Mutations in a nanobody designed against Streptomyces thioredoxin

The target was thioredoxin from Streptomyces: MSDSTPATPVVLDVWCELQCPDCHQALTDVHALRAKYGDRLDVRLRHFPLEKHKHAYAAAQAAEEAAAQGQDWPYIEAVLARTADLARTGEPLLVEVARELGLDAEEMDTALIDGRHMLIVDADQAEGKAIGVTGTPTYVIGDERLDGGKSQDGLRERIEEITDRLLAERG

The starting nanobody was: QLQLVESGGGLVQAGGSMRLSCAASGTSGKFVVGWHRQAPGKQRELVAKIGSGTAEYDDSVKGRFTISRDNTKNTVYLQMNSLKVEDTAVYYCAAVTPRNYREVYWGQGTQVTVSS

Predicted structure:
Amino acid sequence: MSDSTPATPVVLDVWCELQCPDCHQALTDVHALRAKYGDRLDVRLRHFPLEKHKHAYAAAQAAEEAAAQGQDWPYIEAVLARTADLARTGEPLLVEVARELGLDAEEMDTALIDGRHMLIVDADQAEGKAIGVTGTPTYVIGDERLDGGKSQDGLRERIEEITDRLLAERG
Amino acid sequence: QLQLVESGGGLVQAGGSMRLSCAASGTSGKFVVGWHRQAPGKQRELVAKIGSGTAEYDDSVKGRFTISRDNTKNTVYLQMNSLKVEDTAVYYCAAVTPRNYREVYWGQGTQVTVSS
């Protein structure tokens, strides 16, 4: 809640999918960035399910349902911590994580069947492709796209440089 | 806000054809649109969707149904051919827009009944 007319936060889009181990590794940088900037940086997960990851599309829908139930990042993080289990088990894991977090697991199961979130996931994936995202994680901030899939050395520092510049430009 | 109005449903004989329309108002430009259906006693399921790329279809309707878009009328169509009794359902149009990308907008639905 803002106590004055707040500056618009800098947006960091993290193009990601929940079966991707590199996206799990990226959580360290995400946590550090959120801690450093607080409300001045809005870190958003943008869906980019990779075809090679059989359950990534369902997991993206599950993340949307968890957000609708009031738990965005806790659900994302819990699923990312279990990418191998997701690859082996699929949708039952997505429902069980919801149960473990105290979400409505039956509603989660229904959401994965009735397709209520499919178009949101598709809209993200289409936008990602249009701006040149080809793998996960990919970071987009301001006019820059940063690939994070193979090496993350110096990546957080670069994101911080861009964030600081954008915040200074907004005054 | 984005509003969606379906039309074109009704009664049709098996083997027949029908075209559903989904007129969008309150926005323009790029958005992802889909048709879902809900048969009696079943959960809602995706039928067909179209975004900025190619159209995609549920396996049960491939080759029989075609989704298309007329951007000049801000309308999306579902052409349904070779209809089967199991296609009987309420058909819903749904859309997501970039402005409010976290929210799916749904129409009120149109009944399609396929008689044998």
């Amino acid at each position: 809640m803002s106590d004055s007319t707040p500056a618009t936060p800098v947006v960091l889009d993290v193009w990601c999918e929940l079966q991707c181990p590199d996206c799990h590794q990226a959580l360290t940088d995400v946590h550090a960035l959120r801690a450093k900037y607080g409300d001045r940086l809005d870190v958003r997960l943008r869906h980019f399910p990779l075809e090679k990851h059989k359950h990534a599309y369902a997991a993206a829908q599950a993340a949307e349902e968890a957000a609708a139930q009031g738990q965005d990042w806790p659900y994302i993080e819990a699923v990312l911590a279990r990418t191998a289990d997701l690859a082996r088990t699929g949708e039952p894991l997505l429902v069980e994580v919801a149960r473990e977090l105290g979400l409505d697991a039956e509603e989660m199961d229904t959401a994965l069947i009735d397709g209520r979130h499919m178009l949101i996931v598709d809209a993200d994936q289409a936008e990602g492709k249009a701006i040149g995202v080809t793998g996960t994680p990919t970071y987009v901030i301001g006019d820059e796209r940063l690939d994070g899939g193979k090496s993350q050395d110096g990546l957080r520092e670069r994101i911080e440089e861009i964030t600081d510049r954008l915040l200074a430009e907004r005054g | 806000q984005l509003q969606l109005v379906e039309s074109g449903g009704g009664l049709v004989q098996a083997g027949g054809s029908m075209r559903l329309s989904c007129a969008a108002s309150g926005t323009s430009g790029k958005f992802v649109v889909g048709w879902h259906r809900q048969a009696p006693g079943k959960q809602r399921e995706l039928v067909a969707k179209i975004g900025s790329g190619t159209a995609e279809y549920d396996d049960s309707v491939k080759g029989r149904f075609t989704i298309s878009r007329d951007n000049t009328k801000n309308t999306v169509y579902l052409q349904m051919n070779s209809l089967k009794v199991e296609d009987t359902a309420v058909y819903y149009c749904a859309a997501v827009t970039p402005r409010n990308y976290r929210e799916v907008y749904w129409g009120q639905g149109t009944q399609v009944t396929v008689s044998s």

All structures and changes in binding described here came from computation, and none was measured.

The p.Tyr101Asn mutant's predicted affinity for the target increased over that of the starting design. Binder position 101, with residues numbered sequentially along each chain, lay in the third antigen-binding loop, CDR3. The starting nanobody could not be placed reliably on the target, whereas the mutant could, although Asn101 made no consistent contact. The gain may therefore have come from removing a bulky aromatic ring, but no interaction of the new residue explained it. This mutant became the reference, the design on which further mutations were made and against which they were compared.

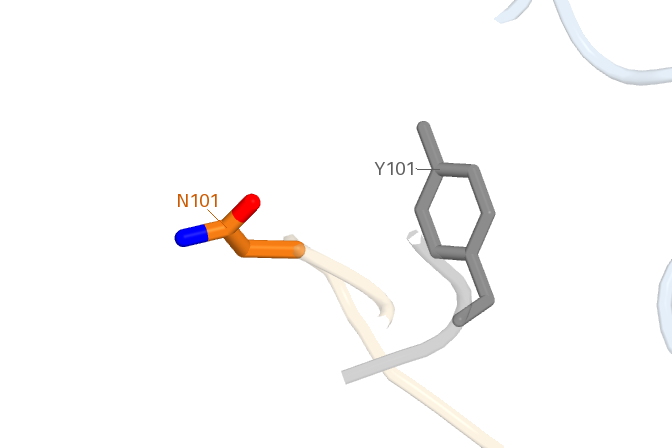
The p.Tyr101Asn site with the old binder laid onto the new pose, old side chain in gray and new in orange; target residues, otherwise blue, were too distant to be drawn. Here and below, any dashes link polar atoms that lie close in one sampled model; the discussion ignores those that don't recur across predictions.

For p.Val32Phe + p.Arg102Asn, the prediction in short was no change in binding. In CDR1, Val32 had rested against target Leu119, Asp122 and Ala123, and the larger Phe32 met Asp122, Ala123 and Ala126 instead. In CDR3, Arg102 had formed a salt bridge with target Asp124 while lying near the like charge of target Arg46, and Asn102 only grazed target Ile120. Losing an attraction and a repulsion together may have balanced out, or the two mutations may have offset each other. Neither was kept.

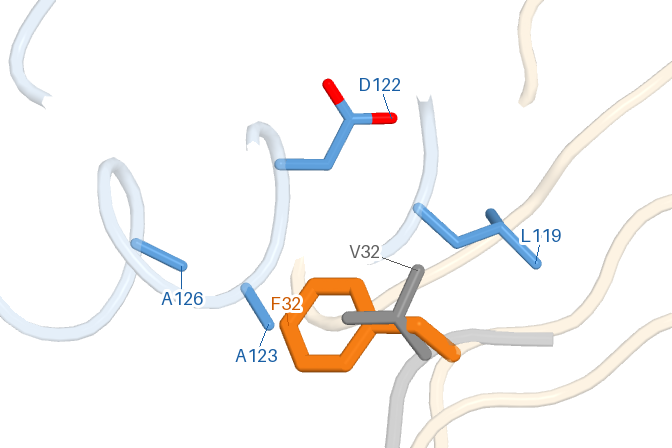
The p.Val32Phe site with target Leu119, Asp122, Ala123 and Ala126.

The pair p.Ala55Gly + p.Val96Thr was expected to weaken the complex. Binder position 55, in CDR2, had no lasting contact with the target as either residue. Val96, in CDR3, had lain against target Leu119, Ile120 and Ala123, and Thr96 retained the first two but lost Ala123. Threonine has nearly the shape of valine but replaces a methyl group with a hydroxyl, which plausibly suited this nonpolar patch less well. Added flexibility from the glycine could also have contributed. The reference stood.

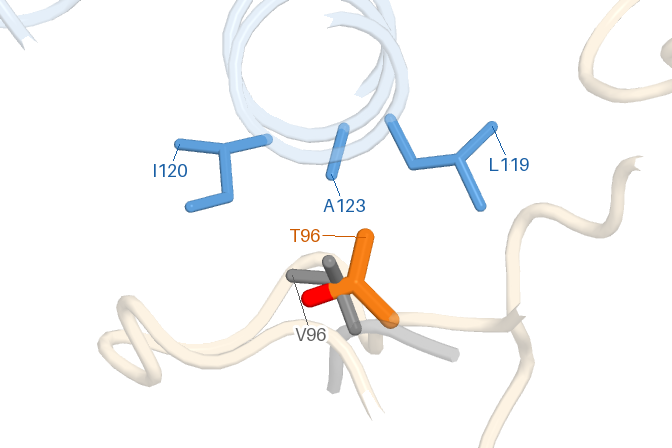
The p.Val96Thr site with target Leu119, Ile120 and Ala123.

Calculations indicated that p.Ala94Met strongly disfavored complex formation. Ala94, at the base of CDR3, had made only glancing contact with target Leu119, and with methionine there no dependable bound arrangement emerged. A light contact need not imply spare room, and the longer side chain probably could not fit where a methyl group had. Ala94 was retained.

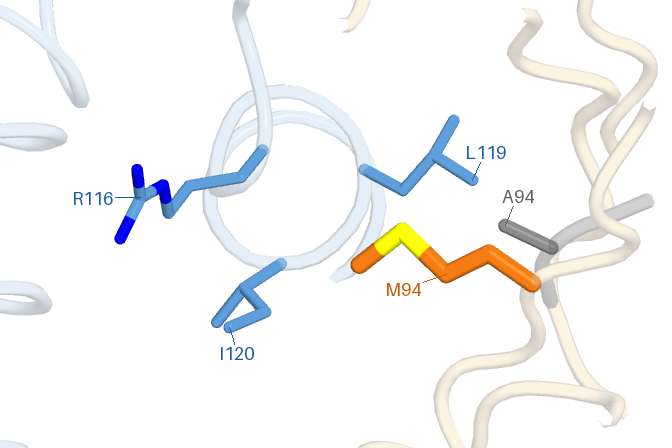
The p.Ala94Met site with target Arg116, Leu119 and Ile120.

The p.Val104Ile mutant's computed affinity decreased sharply. Val104, in CDR3, had nestled against target Ile120, but the mutant could not be positioned on the target with any certainty. Isoleucine preserves the branching and nonpolar character of valine and adds only a methylene group, so the result suggested a tight limit on size or shape. The mutation was discarded.

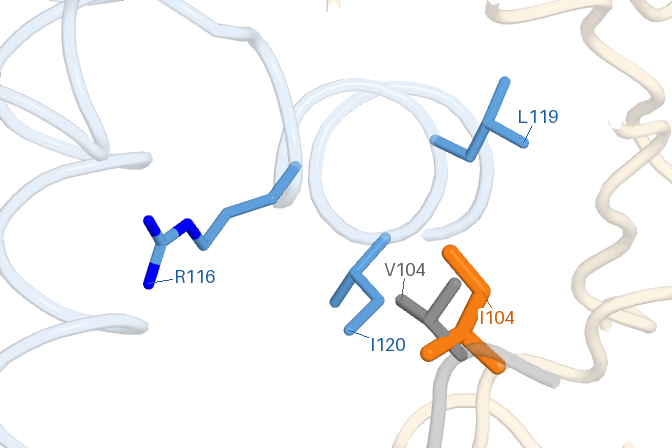
The p.Val104Ile site with target Arg116, Leu119 and Ile120.

For p.Val33Trp, the prediction in brief was better binding. Both the valine and the tryptophan at this CDR1 position merely brushed target Leu119, so the contacts did not account for the gain. The large indole ring may have acted indirectly, through the conformation of the loop. The mutant became the reference, now carrying Trp33 and Asn101.

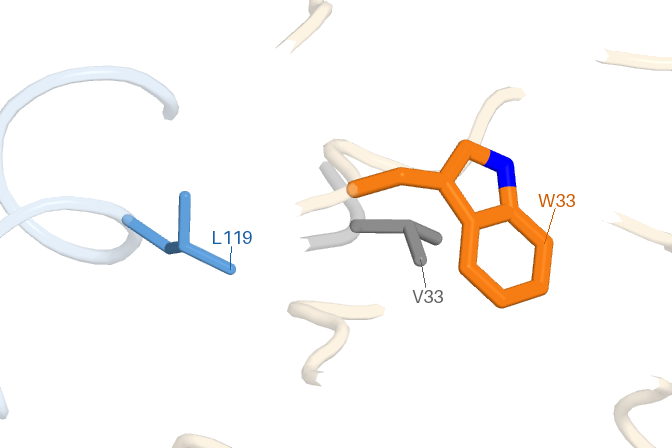
The p.Val33Trp site with target Leu119.

The mutation p.Val96Asn was expected to weaken the complex greatly. Asn96 still lay against target Leu119 and Ala123 and added a hydrogen bond to the Leu119 backbone, but it gave up the valine's contact with Ile120. Elsewhere, binder Val32 gained contact with target Asp122, while binder His36 lost its hydrogen bond to the backbone of target Gly115 and binder Lys49 its packing against Leu119. An amide must shed water to enter a nonpolar site, and the new hydrogen bond apparently repaid neither that cost nor the wider disturbance. Val96 stayed.

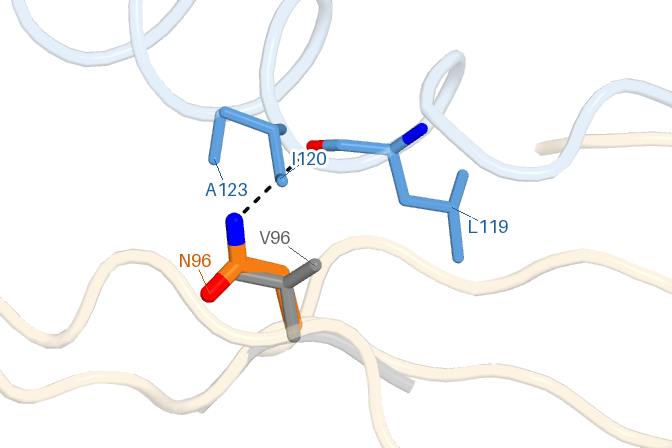
The p.Val96Asn site with target Leu119, Ile120 and Ala123.

According to the calculations, p.Val96Gln + p.Arg102Ser heavily disfavored complex formation. In the reference, Val96 had covered target Leu119, Ile120 and Ala123, and Arg102 had formed salt bridges with target Glu64 and Asp124 despite the nearby target Arg46. The mutant yielded no trustworthy model of the complex. Another amide at position 96 was a likely cause, given the result with asparagine, although its effect could not be separated from the loss of the arginine. The reference was unchanged.

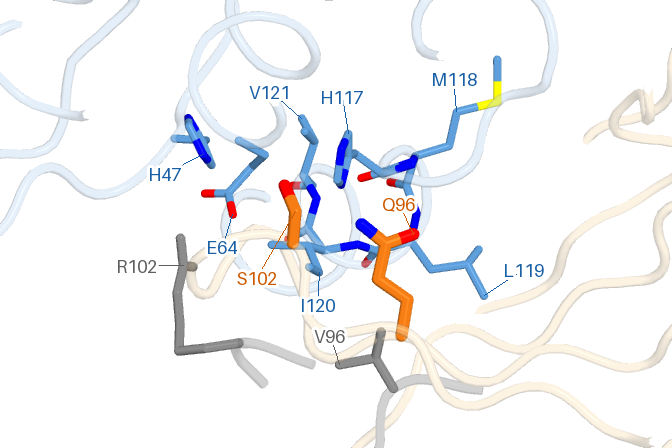
The p.Val96Gln + p.Arg102Ser mutant laid onto the earlier design's pose, with target residues including Glu64, Leu119 and Ile120.

The p.Glu103Gln mutant's predicted affinity was maintained. Glu103, in CDR3, had only skimmed target Ile120, and Gln103 had no persistent partner on the target. Exchanging a carboxylate for an amide of similar size seemed to matter little for a residue that formed no salt bridge across the interface. The mutant did not replace the reference.

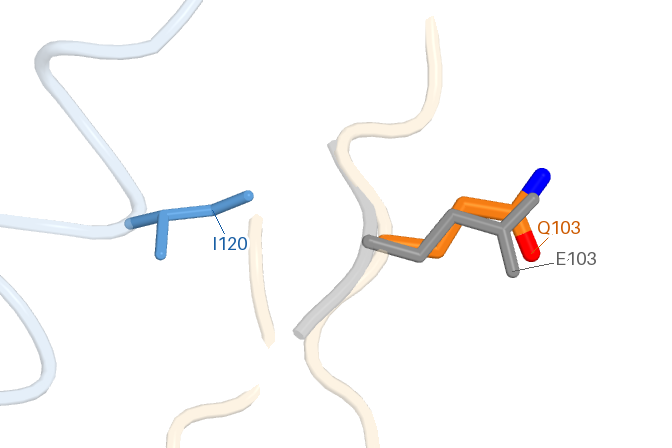
The p.Glu103Gln site with target Ile120.

For p.Asn101Pro, the computed verdict was little or no change in binding. In the current reference, Asn101 formed hydrogen bonds with target Asp124 and Glu127, whereas Pro101 made no regular contact. Exposed hydrogen bonds compete with water and may have contributed little here, or the rigidity of proline may have made up for their loss. Asn101 remained.

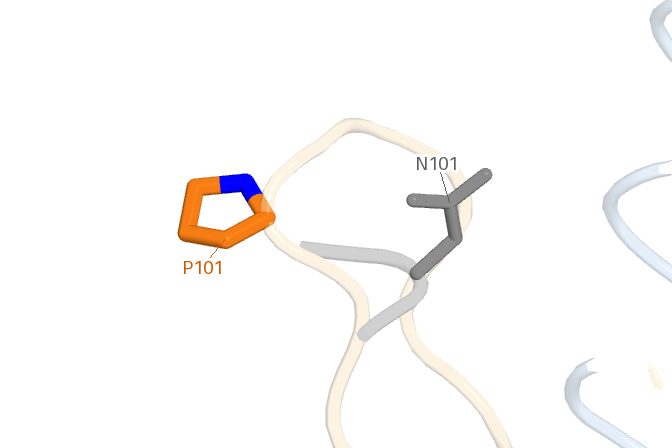
The p.Asn101Pro site with the old binder laid onto the new pose and no target residue near enough to be drawn.

Together, p.Ala94Leu + p.Val96Leu were expected to weaken the complex severely. Ala94 had just reached target Leu119, and Val96 had sat against Leu119, Ile120 and Ala123, but the double mutant had no well-defined placement. Both positions stayed nonpolar, which pointed to a problem of size or shape. Since enlarging position 94 alone had already been damaging, the tolerance of position 96 for leucine remained unknown. Neither mutation was carried forward.

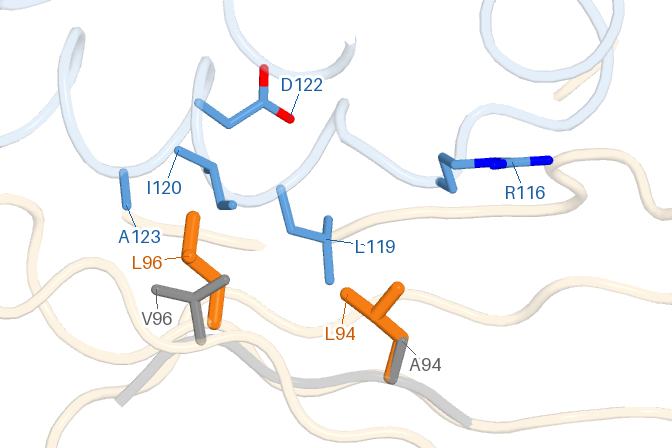
The p.Ala94Leu + p.Val96Leu mutant laid onto the earlier design's pose, with target Arg116, Leu119, Ile120, Asp122 and Ala123.

Calculations indicated that p.Gly34Ala markedly disfavored complex formation. At this CDR1 position, the glycine's marginal contact with target Leu119 became fuller packing by alanine. However, binder His36 lost its hydrogen bond to the backbone of target Gly115, binder Lys49 no longer lay against Leu119, and binder Trp106 parted from target Arg116. The added methyl group may have acted as a wedge, improving a local contact while holding the surrounding surfaces apart. Gly34 was kept.

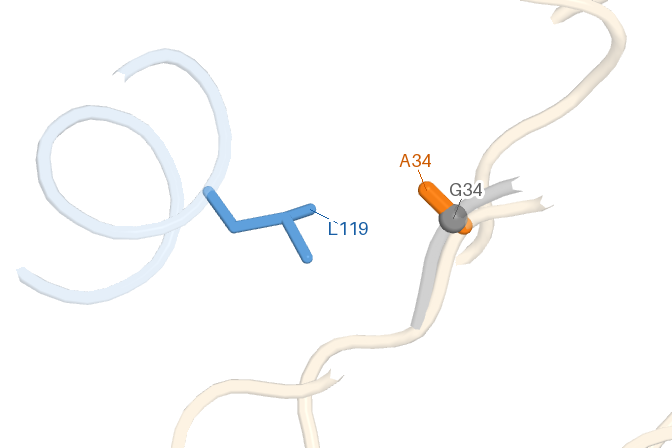
The p.Gly34Ala site with target Leu119.

The modelled affinity of the p.Ser52Glu + p.Glu103Gln mutant increased. In CDR2, Ser52 had scarcely reached target Ala126, whereas the longer Glu52 settled against it. Position 103 touched target Ile120 lightly both before and after. Because p.Glu103Gln alone had been neutral in the same reference, Glu52 was the likelier source of the gain, though a joint effect remained possible. With alanine as its partner, the glutamate's reach probably mattered more than its charge. Both mutations entered the reference.

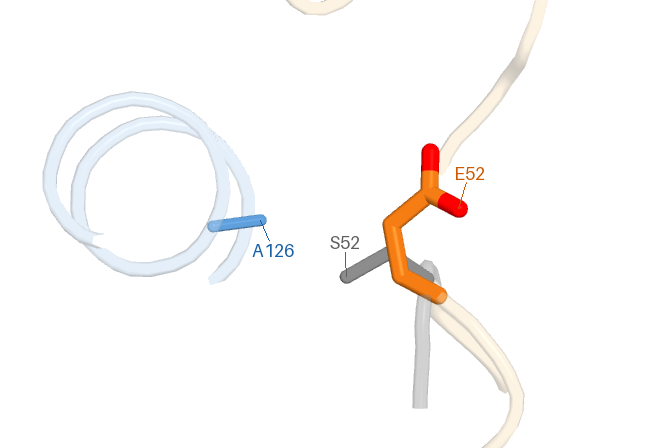
The p.Ser52Glu site with target Ala126.

For p.Lys49Ser, the prediction in short was much worse binding. Lys49, in CDR2, had formed a hydrogen bond with target Tyr57 and a salt bridge with target Asp122, while lying along Leu119 and Asp122. With serine there, the binder could not be docked reliably. Lysine offers a long nonpolar stem and a charged tip, and serine presumably could substitute for neither. The reference stood.

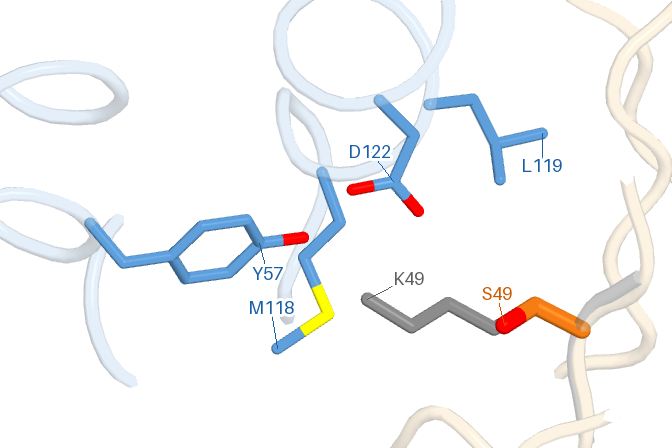
The p.Lys49Ser mutant laid onto the earlier design's pose, with target Tyr57, Met118, Leu119 and Asp122.

Made in the updated reference, p.Asn101Pro was expected to leave the complex about as stable as before. Asn101 had formed a hydrogen bond with target Asp124, and Pro101 only brushed target Ile120. That proline again matched asparagine supported the inference that the original gain at this position owed more to removing tyrosine than to any particular hydrogen bond. The proline was not adopted.

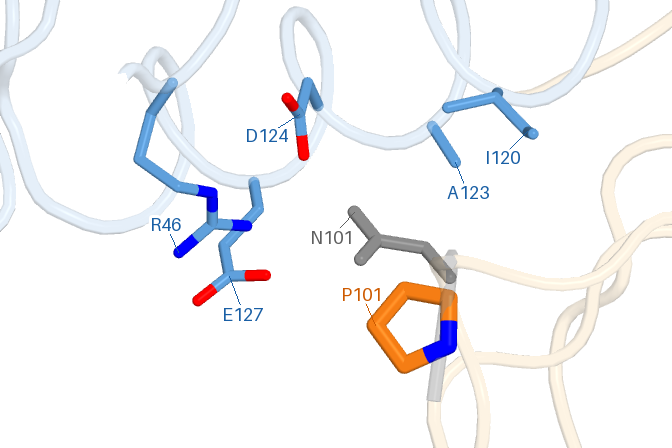
The p.Asn101Pro site with target Arg46, Ile120, Ala123, Asp124 and Glu127.

Calculations indicated that p.Lys30Leu + p.Trp33Val favored complex formation. Neither Lys30 nor Leu30 engaged the target consistently, and position 33, now returned to valine, kept its faint contact with target Leu119. The differences appeared in their CDR1 neighbors, as binder Phe31 came to rest on target Ala123 and Ala126 and binder Val32 gained contact with target Asp122. This suggested that the loop had reseated. Tryptophan had earlier outperformed valine at position 33, which hinted at a role for Leu30, but no mutant isolated it. The double mutant became the reference.

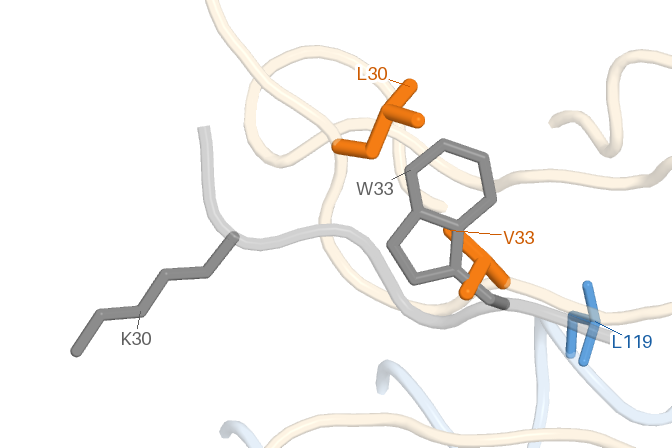
The p.Lys30Leu + p.Trp33Val sites with target Leu119.

The p.Lys49Gly mutant's predicted affinity fell steeply. Glycine removed the side chain that had hydrogen-bonded to target Tyr57, paired with Asp122 and leaned on Leu119, and no credible bound structure was obtained. Glycine can also loosen a backbone, but the similar result with serine suggested that the missing lysine interactions were explanation enough. Lys49 was retained.

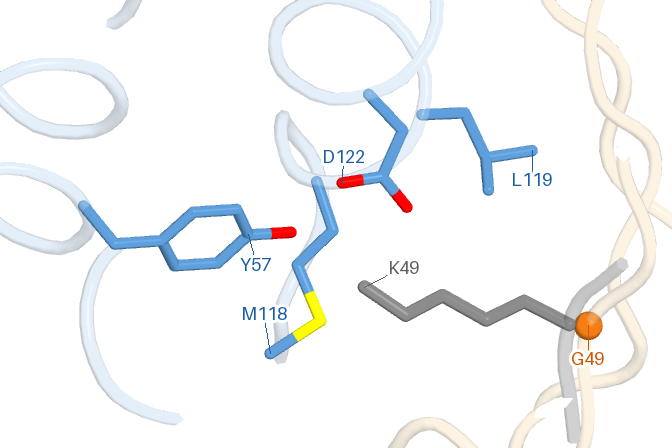
The p.Lys49Gly mutant laid onto the earlier design's pose, with target Tyr57, Met118, Leu119 and Asp122.

For p.Ala94Phe + p.Gln103Ile, the computed verdict was far worse binding. Ala94 and Gln103 had made slight contact with target Leu119 and Ile120, respectively, and the mutant's position on the target was left unresolved. Crowding by phenylalanine would agree with the methionine and leucine mutants at position 94, although a contribution from Ile103 could not be excluded. Neither mutation was kept.

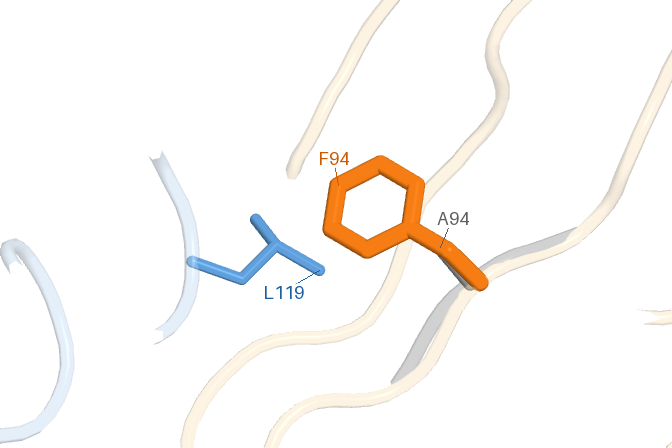
The p.Ala94Phe site, with the mutant laid onto the earlier design's pose and target Leu119 drawn.

The best design overall differed from the start by p.Lys30Leu + p.Ser52Glu + p.Tyr101Asn + p.Glu103Gln. It was predicted to bind far better than the starting nanobody, and its interface was modelled with confidence.

Its sequence was: QLQLVESGGGLVQAGGSMRLSCAASGTSGLFVVGWHRQAPGKQRELVAKIGEGTAEYDDSVKGRFTISRDNTKNTVYLQMNSLKVEDTAVYYCAAVTPRNNRQVYWGQGTQVTVSS

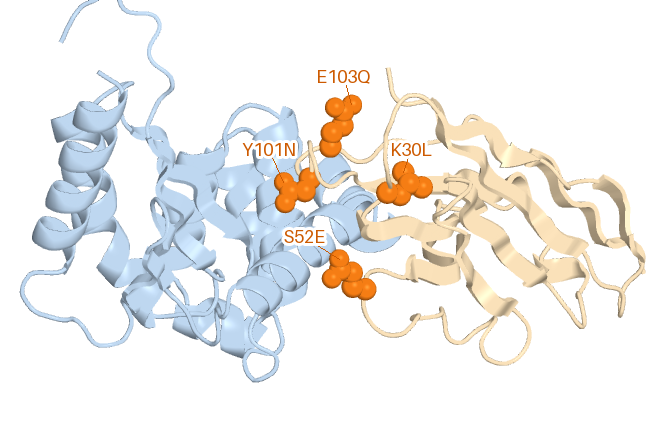
The whole final complex, with the target in pale blue, the binder in pale orange and the side chains that differ from the start as orange spheres.

The predictions favored a binder that fitted nonpolar side chains closely around the target's helical patch of Leu119, Ile120, Ala123 and Ala126. Binder Phe31, Val32, Val96 and Val104 supplied that surface, while the long, positively charged Lys49 reached target Tyr57 and Asp122. The framework extended the interface, with binder His36 hydrogen-bonded to the backbone of target Gly115, binder Leu46 against target Met118 and binder Trp106 against target Arg116. The polar contacts of CDR3, from Asn101 to target Asp124 and Glu127 and from Arg102 to target Glu64, appeared more replaceable. Glu52 and Leu30 each accompanied a predicted gain, though neither was tested alone or ranked among the final interface contacts.

The predictions disfavored polar residues at binder position 96, short uncharged replacements for Lys49 and tyrosine at 101. They also disfavored added bulk beside target Leu119 and Ile120, preferring glycine at binder position 34, alanine at 94 and valine at 104. At positions 34 and 104, a single extra carbon was enough to cause a large loss in computed binding.